# Side-chain replacements in a helical minibinder against a DUF4494 protein

The starting design was a 70-residue minibinder that laid two helices against a DUF4494 domain-containing protein from Prevotellaceae.

Target sequence, possibly one domain of the protein: MKYVAAAFAAVAMTLSFSSCSRDLDPDVDSMGWYRCEVTLDNQGSLSEEGVAAFEDAVNAAYGLEHGATHYFSHCTKAYMESNYNATVALSNDKNEIFTKIIAPVVASQGVSDFTVKFAFEEQITSKNAEGEEVKTVKELKSVIYKASDLK

Starting binder sequence: SEEKIKKIIKLIKDLIKEMKLMIKAYLRYRDKHKDDDDSEDVKEYKKQLIKDLKFLTKLLIRHIINILNQ

All structures and binding changes described here were predicted by computation, and none was observed experimentally.

On the binder's first helix, E18 hydrogen-bonded to target T76, L21 and A25 lay against target M31, and K24 and R28 formed salt bridges with target D25 and D29, respectively. On the second helix, D52 hydrogen-bonded to target Y71 and S73, while F55 and L56 rested on target Y62 and Y79. Each candidate carried one replacement and was compared with the reference, the best design up to that point.

## D31S

Replacing binder D31 with serine was predicted to leave binding about the same. This first-helix aspartate had no persistent contact with the target, and the serine only grazed target R22, suggesting that the position contributed little. The starting design remained the reference.

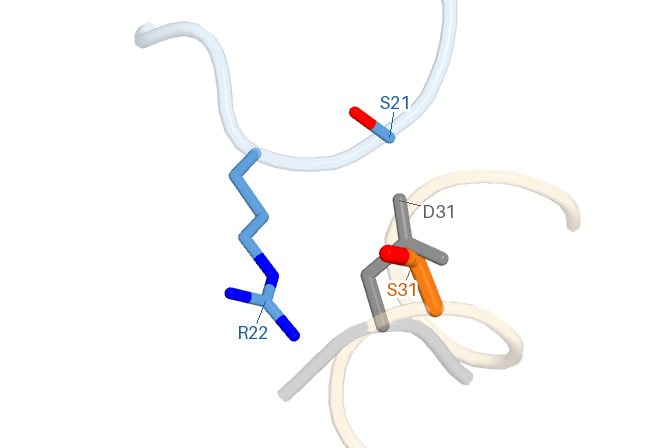
D31S near target S21 and R22, with the old side chain in gray, the new one in orange and target residues in blue. Dashes in these pictures mark polar contacts in a single prediction; the description keeps to bonds found in a majority of the models.

## E18A

The E18A replacement was predicted to destabilize the complex severely. The glutamate had hydrogen-bonded to the backbone and side chain of target T76, a loop residue, and lain against target Y79. With alanine, the binder could not be placed reliably on the target. The glutamate therefore seemed to act as an anchor, and it was retained.

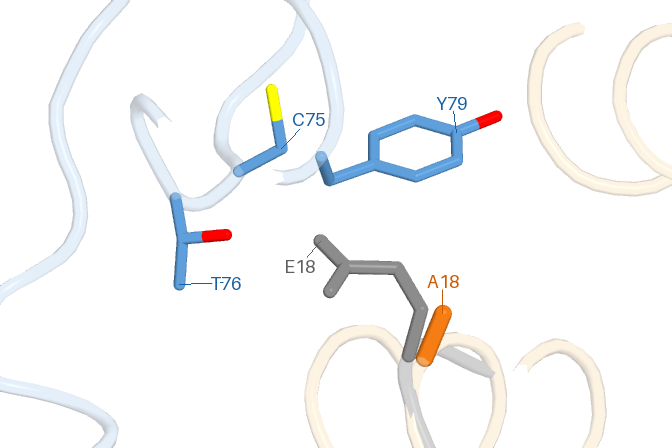
E18A with target C75, T76 and Y79.

## A25D

With A25D, the binder was predicted to bind more tightly. The first-helix alanine had touched only target M31. Aspartate kept that contact, reached target V28 and formed a hydrogen bond with H74, on a target strand. The binder also shifted, so that its H63 gained a hydrogen bond to target N83 while its D52 lost one to target Y71. A short carboxylate makes a good partner for histidine and plausibly explained the gain, although the shift may have contributed. This candidate became the reference.

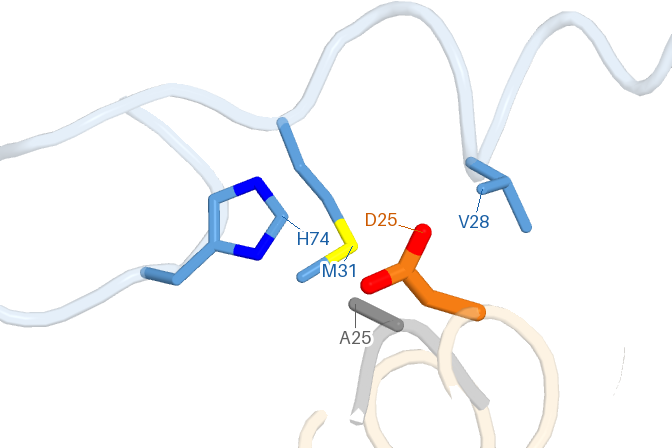
A25D with target V28, M31 and H74.

## L15A

Shortening binder L15 to alanine was predicted to stabilize the complex. Both the old and new side chains, on the first helix, merely brushed target Y79, so local contacts did not explain the result. Elsewhere, binder M22 settled against target C75, and binder Q48 and the backbone of binder D52 gained hydrogen bonds to target Y71. Removing bulk may have let the helices seat more comfortably. L15A was carried forward with A25D.

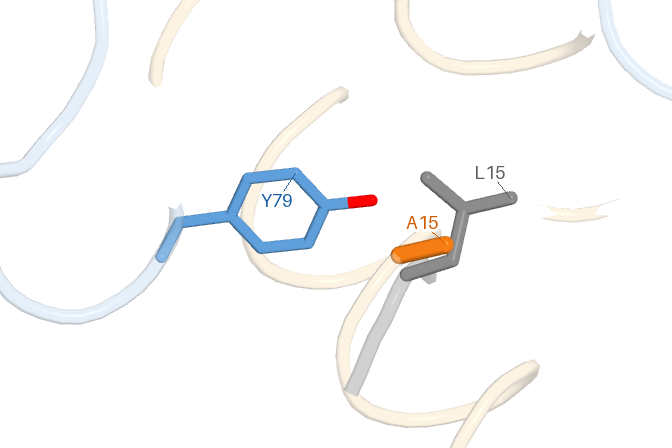
L15A beside target Y79.

## E18L

The E18L candidate was predicted to bind far more weakly. Leucine lay against target C75 and Y79, but its hydrocarbon side chain could not hydrogen-bond to target T76. The bond between binder D25 and target H74 also disappeared. Nonpolar contact apparently could not substitute for the glutamate's polar interactions, and the reference stood.

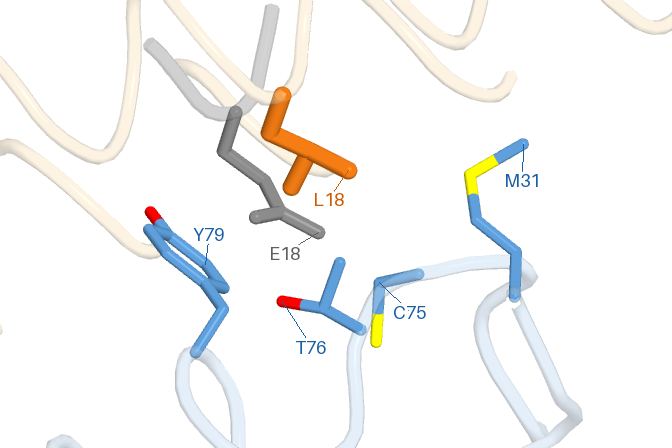
E18L with target M31, C75, T76 and Y79.

## D52E

Lengthening binder D52 to glutamate was predicted to destabilize the complex greatly. From the second helix, the aspartate had rested on target S73 and hydrogen-bonded to target Y71 and the backbone of target H74. Glutamate touched the same residues and still bonded to Y71, but the bond to the H74 backbone was lost, as was the one from the binder's own backbone to Y71. The charge was unchanged, so the extra methylene probably carried the carboxylate out of position. The replacement was dropped.

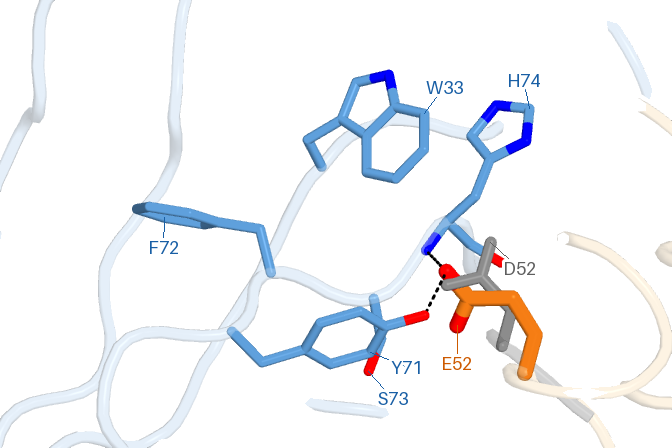
D52E with target W33 and Y71 through H74.

## L21M

For L21M, the prediction was much weaker binding. In the reference, this first-helix leucine lay against target D27. Methionine kept that contact and extended to target M31 and T76, while binder R28 lost touch with target R22. The broader contact offered no clear explanation, though a flexible chain may have fitted less well than branched leucine. The reference was unchanged.

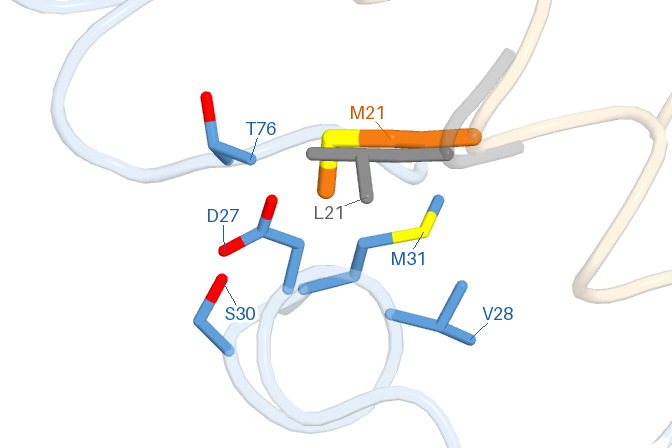
L21M with target D27, V28, S30, M31 and T76.

## R28Q

Exchanging binder R28 for glutamine was predicted to destabilize the complex. The arginine had stretched from the first helix across target R22, D23 and V28 and formed a salt bridge with target D29. Shorter and neutral, glutamine touched only target L24. This acidic stretch of the target probably favored a long, positive side chain, and arginine stayed.

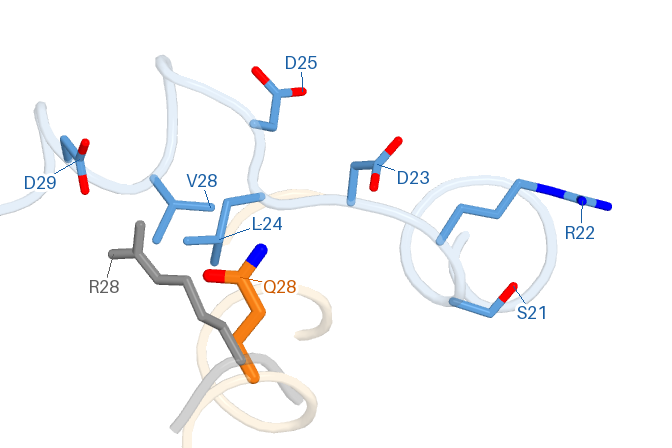
R28Q with target S21 through D25, V28 and D29.

## D25Q

The binder carrying D25Q was predicted to bind far more weakly. Glutamine still lay against target V28 and M31, but it touched target H74 without forming the aspartate's hydrogen bond. Because length and charge changed together, either could have spoiled the pairing. The reference kept its aspartate.

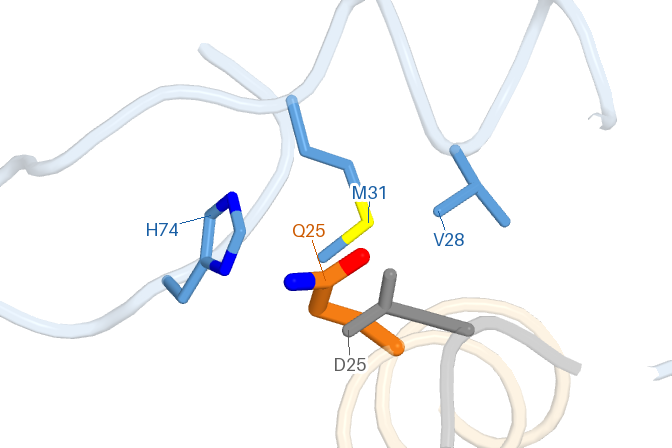
D25Q with target V28, M31 and H74.

## D25I

Isoleucine in place of binder D25 was predicted to destabilize the complex strongly. No dependable binding arrangement emerged, so its contacts could not be described. Although target V28 and M31 are nonpolar, isoleucine could offer no hydrogen bond to target H74, and its branched bulk may have crowded a site that had accommodated alanine and aspartate. It was not adopted.

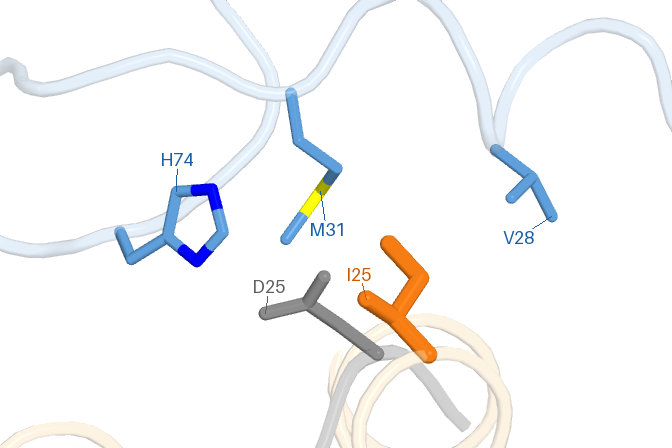
D25I with target V28, M31 and H74.

## L21D

A large destabilization of the complex was predicted for L21D. The leucine's contact with target D27 gave way to one with target V28, and binder R28 lost its hold on target R22 and V28. Placing a carboxylate near target D25 and D27 was probably unfavorable, even though binder K17 gained salt bridges to those residues. Leucine was retained.

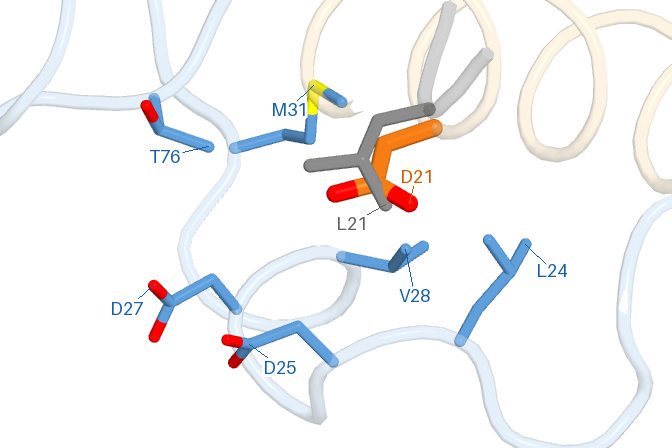
L21D with target L24, D25, D27, V28, M31 and T76.

## L56W

Enlarging binder L56 to tryptophan was predicted to make the binder bind much more weakly. The second-helix leucine had rested on target Y79, and tryptophan additionally reached M80 on the same target helix. However, binder Q48 and the backbone of binder D52 lost their hydrogen bonds to target Y71. The large indole ring may have wedged the binder out of place. The reference stood.

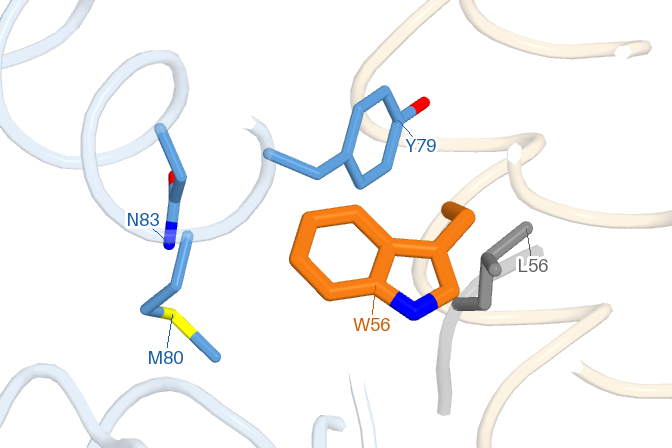
L56W with target Y79, M80 and N83.

## E18D

The shortening of binder E18 to aspartate was predicted to destabilize the complex sharply. Aspartate kept the charge, the contact with target Y79 and the hydrogen bond to the side chain of target T76, but it did not bond to the T76 backbone. Negative charge alone thus seemed insufficient without the length to reach that backbone. The candidate was set aside.

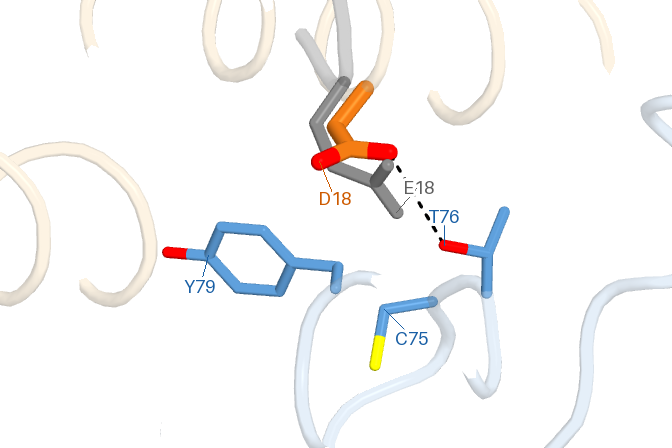
E18D with target C75, T76 and Y79.

## L21F

With phenylalanine replacing binder L21, the design was predicted to bind far more weakly. The ring touched target V28 as well as D27, while binder M22 moved from target C75 to M31 and binder R62 lost contact with target E96. Taken with the methionine and aspartate results, this suggested a site sensitive to leucine's particular shape, although the contacts did not establish why. The reference again kept leucine.

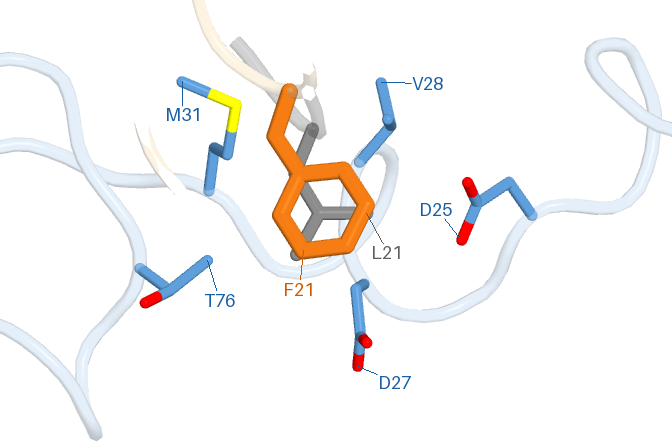
L21F with target D25, D27, V28, M31 and T76.

## E18Q

Converting binder E18 to glutamine was predicted to destabilize the complex, though less severely than the earlier replacements at this position. Glutamine has the same length as glutamate, and it preserved the hydrogen bonds to the backbone and side chain of target T76 while also touching target C75 and Y79. That probably limited the loss, with the remaining penalty perhaps arising because a neutral amide accepts hydrogen bonds less strongly than a carboxylate. Glutamate remained in the reference.

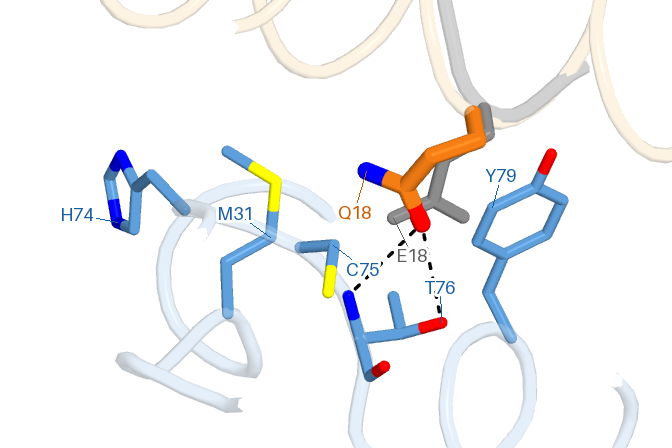
E18Q with target M31, H74, C75, T76 and Y79.

## M19F

The M19F candidate was predicted to bind more tightly. The first-helix methionine had lain against target F8, whereas phenylalanine rested on V11 of the same target helix, and binder A15 came into firmer contact with target Y79. A rigid aromatic ring plausibly suited this nonpolar surface. The gain came despite lost contacts between binder M22, R28 and Q48 and target C75, R22 and Y71, respectively, which suggested that similar losses had not by themselves caused the earlier setbacks. M19F joined A25D and L15A in the reference.

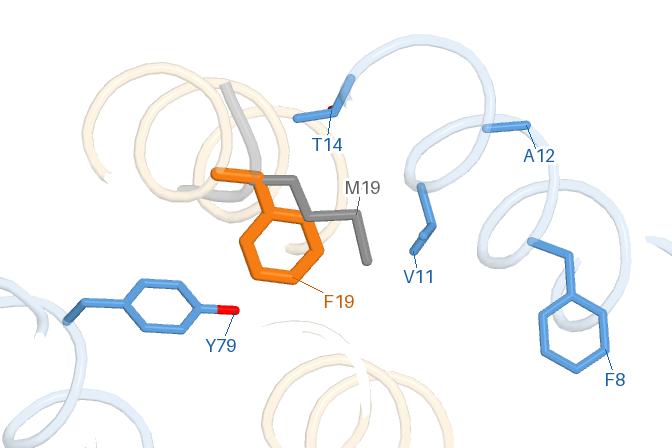
M19F with target F8, V11, A12, T14 and Y79.

## T57S

Trimming binder T57 to serine was predicted to have little effect on the stability of the complex. The second-helix threonine had only skimmed target F8 and V11, and serine made no lasting contact. The lost methyl group apparently contributed little, and the reference was left as it was.

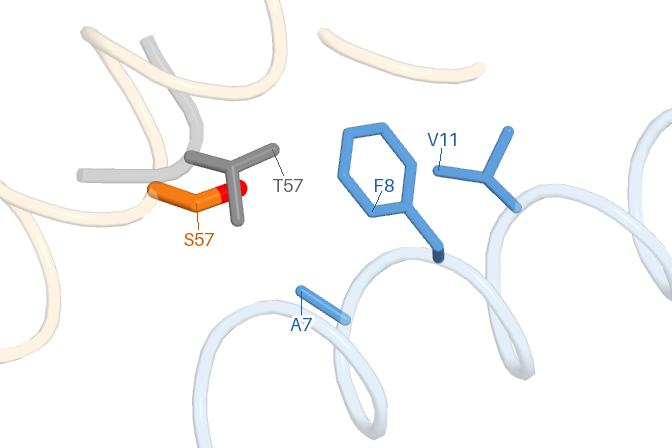
T57S with target A7, F8 and V11.

## D52S

The D52S replacement was predicted to destabilize the complex. Serine hydrogen-bonded to target S73 but gave up the aspartate's bond to the backbone of target H74, and a new bond between binder Y45 and H74 evidently did not compensate. Glutamate had lost the same backbone bond, so aspartate's length and carboxylate together seemed to suit this strand. Serine was not carried forward.

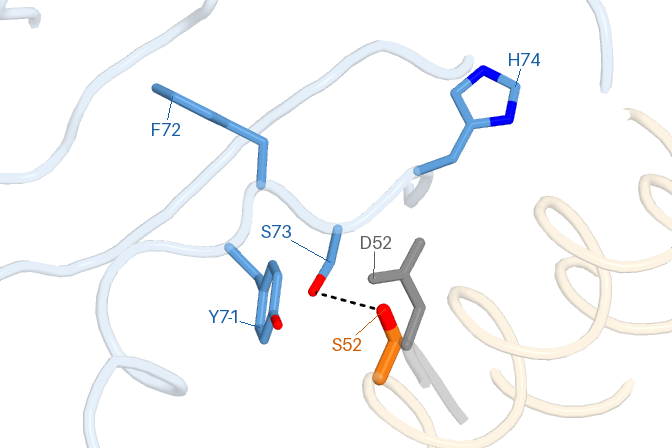
D52S with target Y71 through H74.

## The resulting design

The best design combined L15A, M19F and A25D. It was predicted to bind far more tightly than the starting design, and its interface was modelled with confidence.

Final binder sequence: SEEKIKKIIKLIKDAIKEFKLMIKDYLRYRDKHKDDDDSEDVKEYKKQLIKDLKFLTKLLIRHIINILNQ

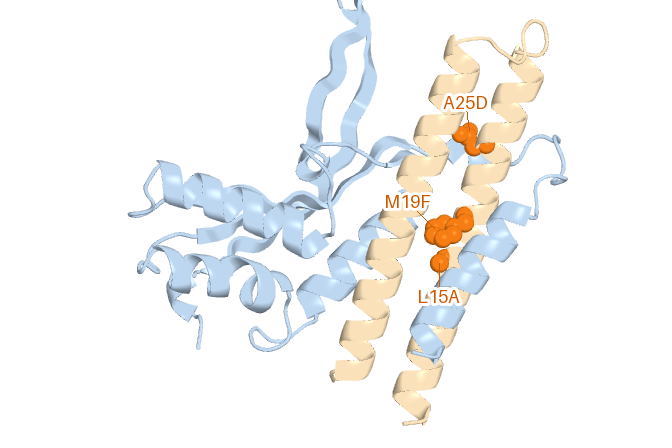
The whole final complex, with the target in pale blue, the binder in pale orange and the side chains that differ from the start as orange spheres.

## What the predictions favored against this target

The predictions favored carboxylates of specific lengths facing the target segment from S73 to T76. Binder position 18 called for glutamate, which reached the backbone and side chain of target T76. Positions 25 and 52 called for aspartate, bonding to the side chain and backbone of target H74, respectively. Binder position 28 favored a long, positive arginine opposite target D29.

Around these polar contacts, the preferred binder residues were leucine at 21 beside target D27, leucine at 56 on target Y79, phenylalanine at 19 on target V11 and a small alanine at 15. Binder positions 31 and 57 tolerated serine without benefit.

The changes to avoid were lengthening, shortening or neutralizing the anchoring carboxylates, removing the charge at binder position 28, placing an acid at 21, and adding bulk at 21 or 56. Side chains that simply touched more of the target were often predicted to bind more weakly, so this surface appeared to reward exact fit and well-placed hydrogen bonds.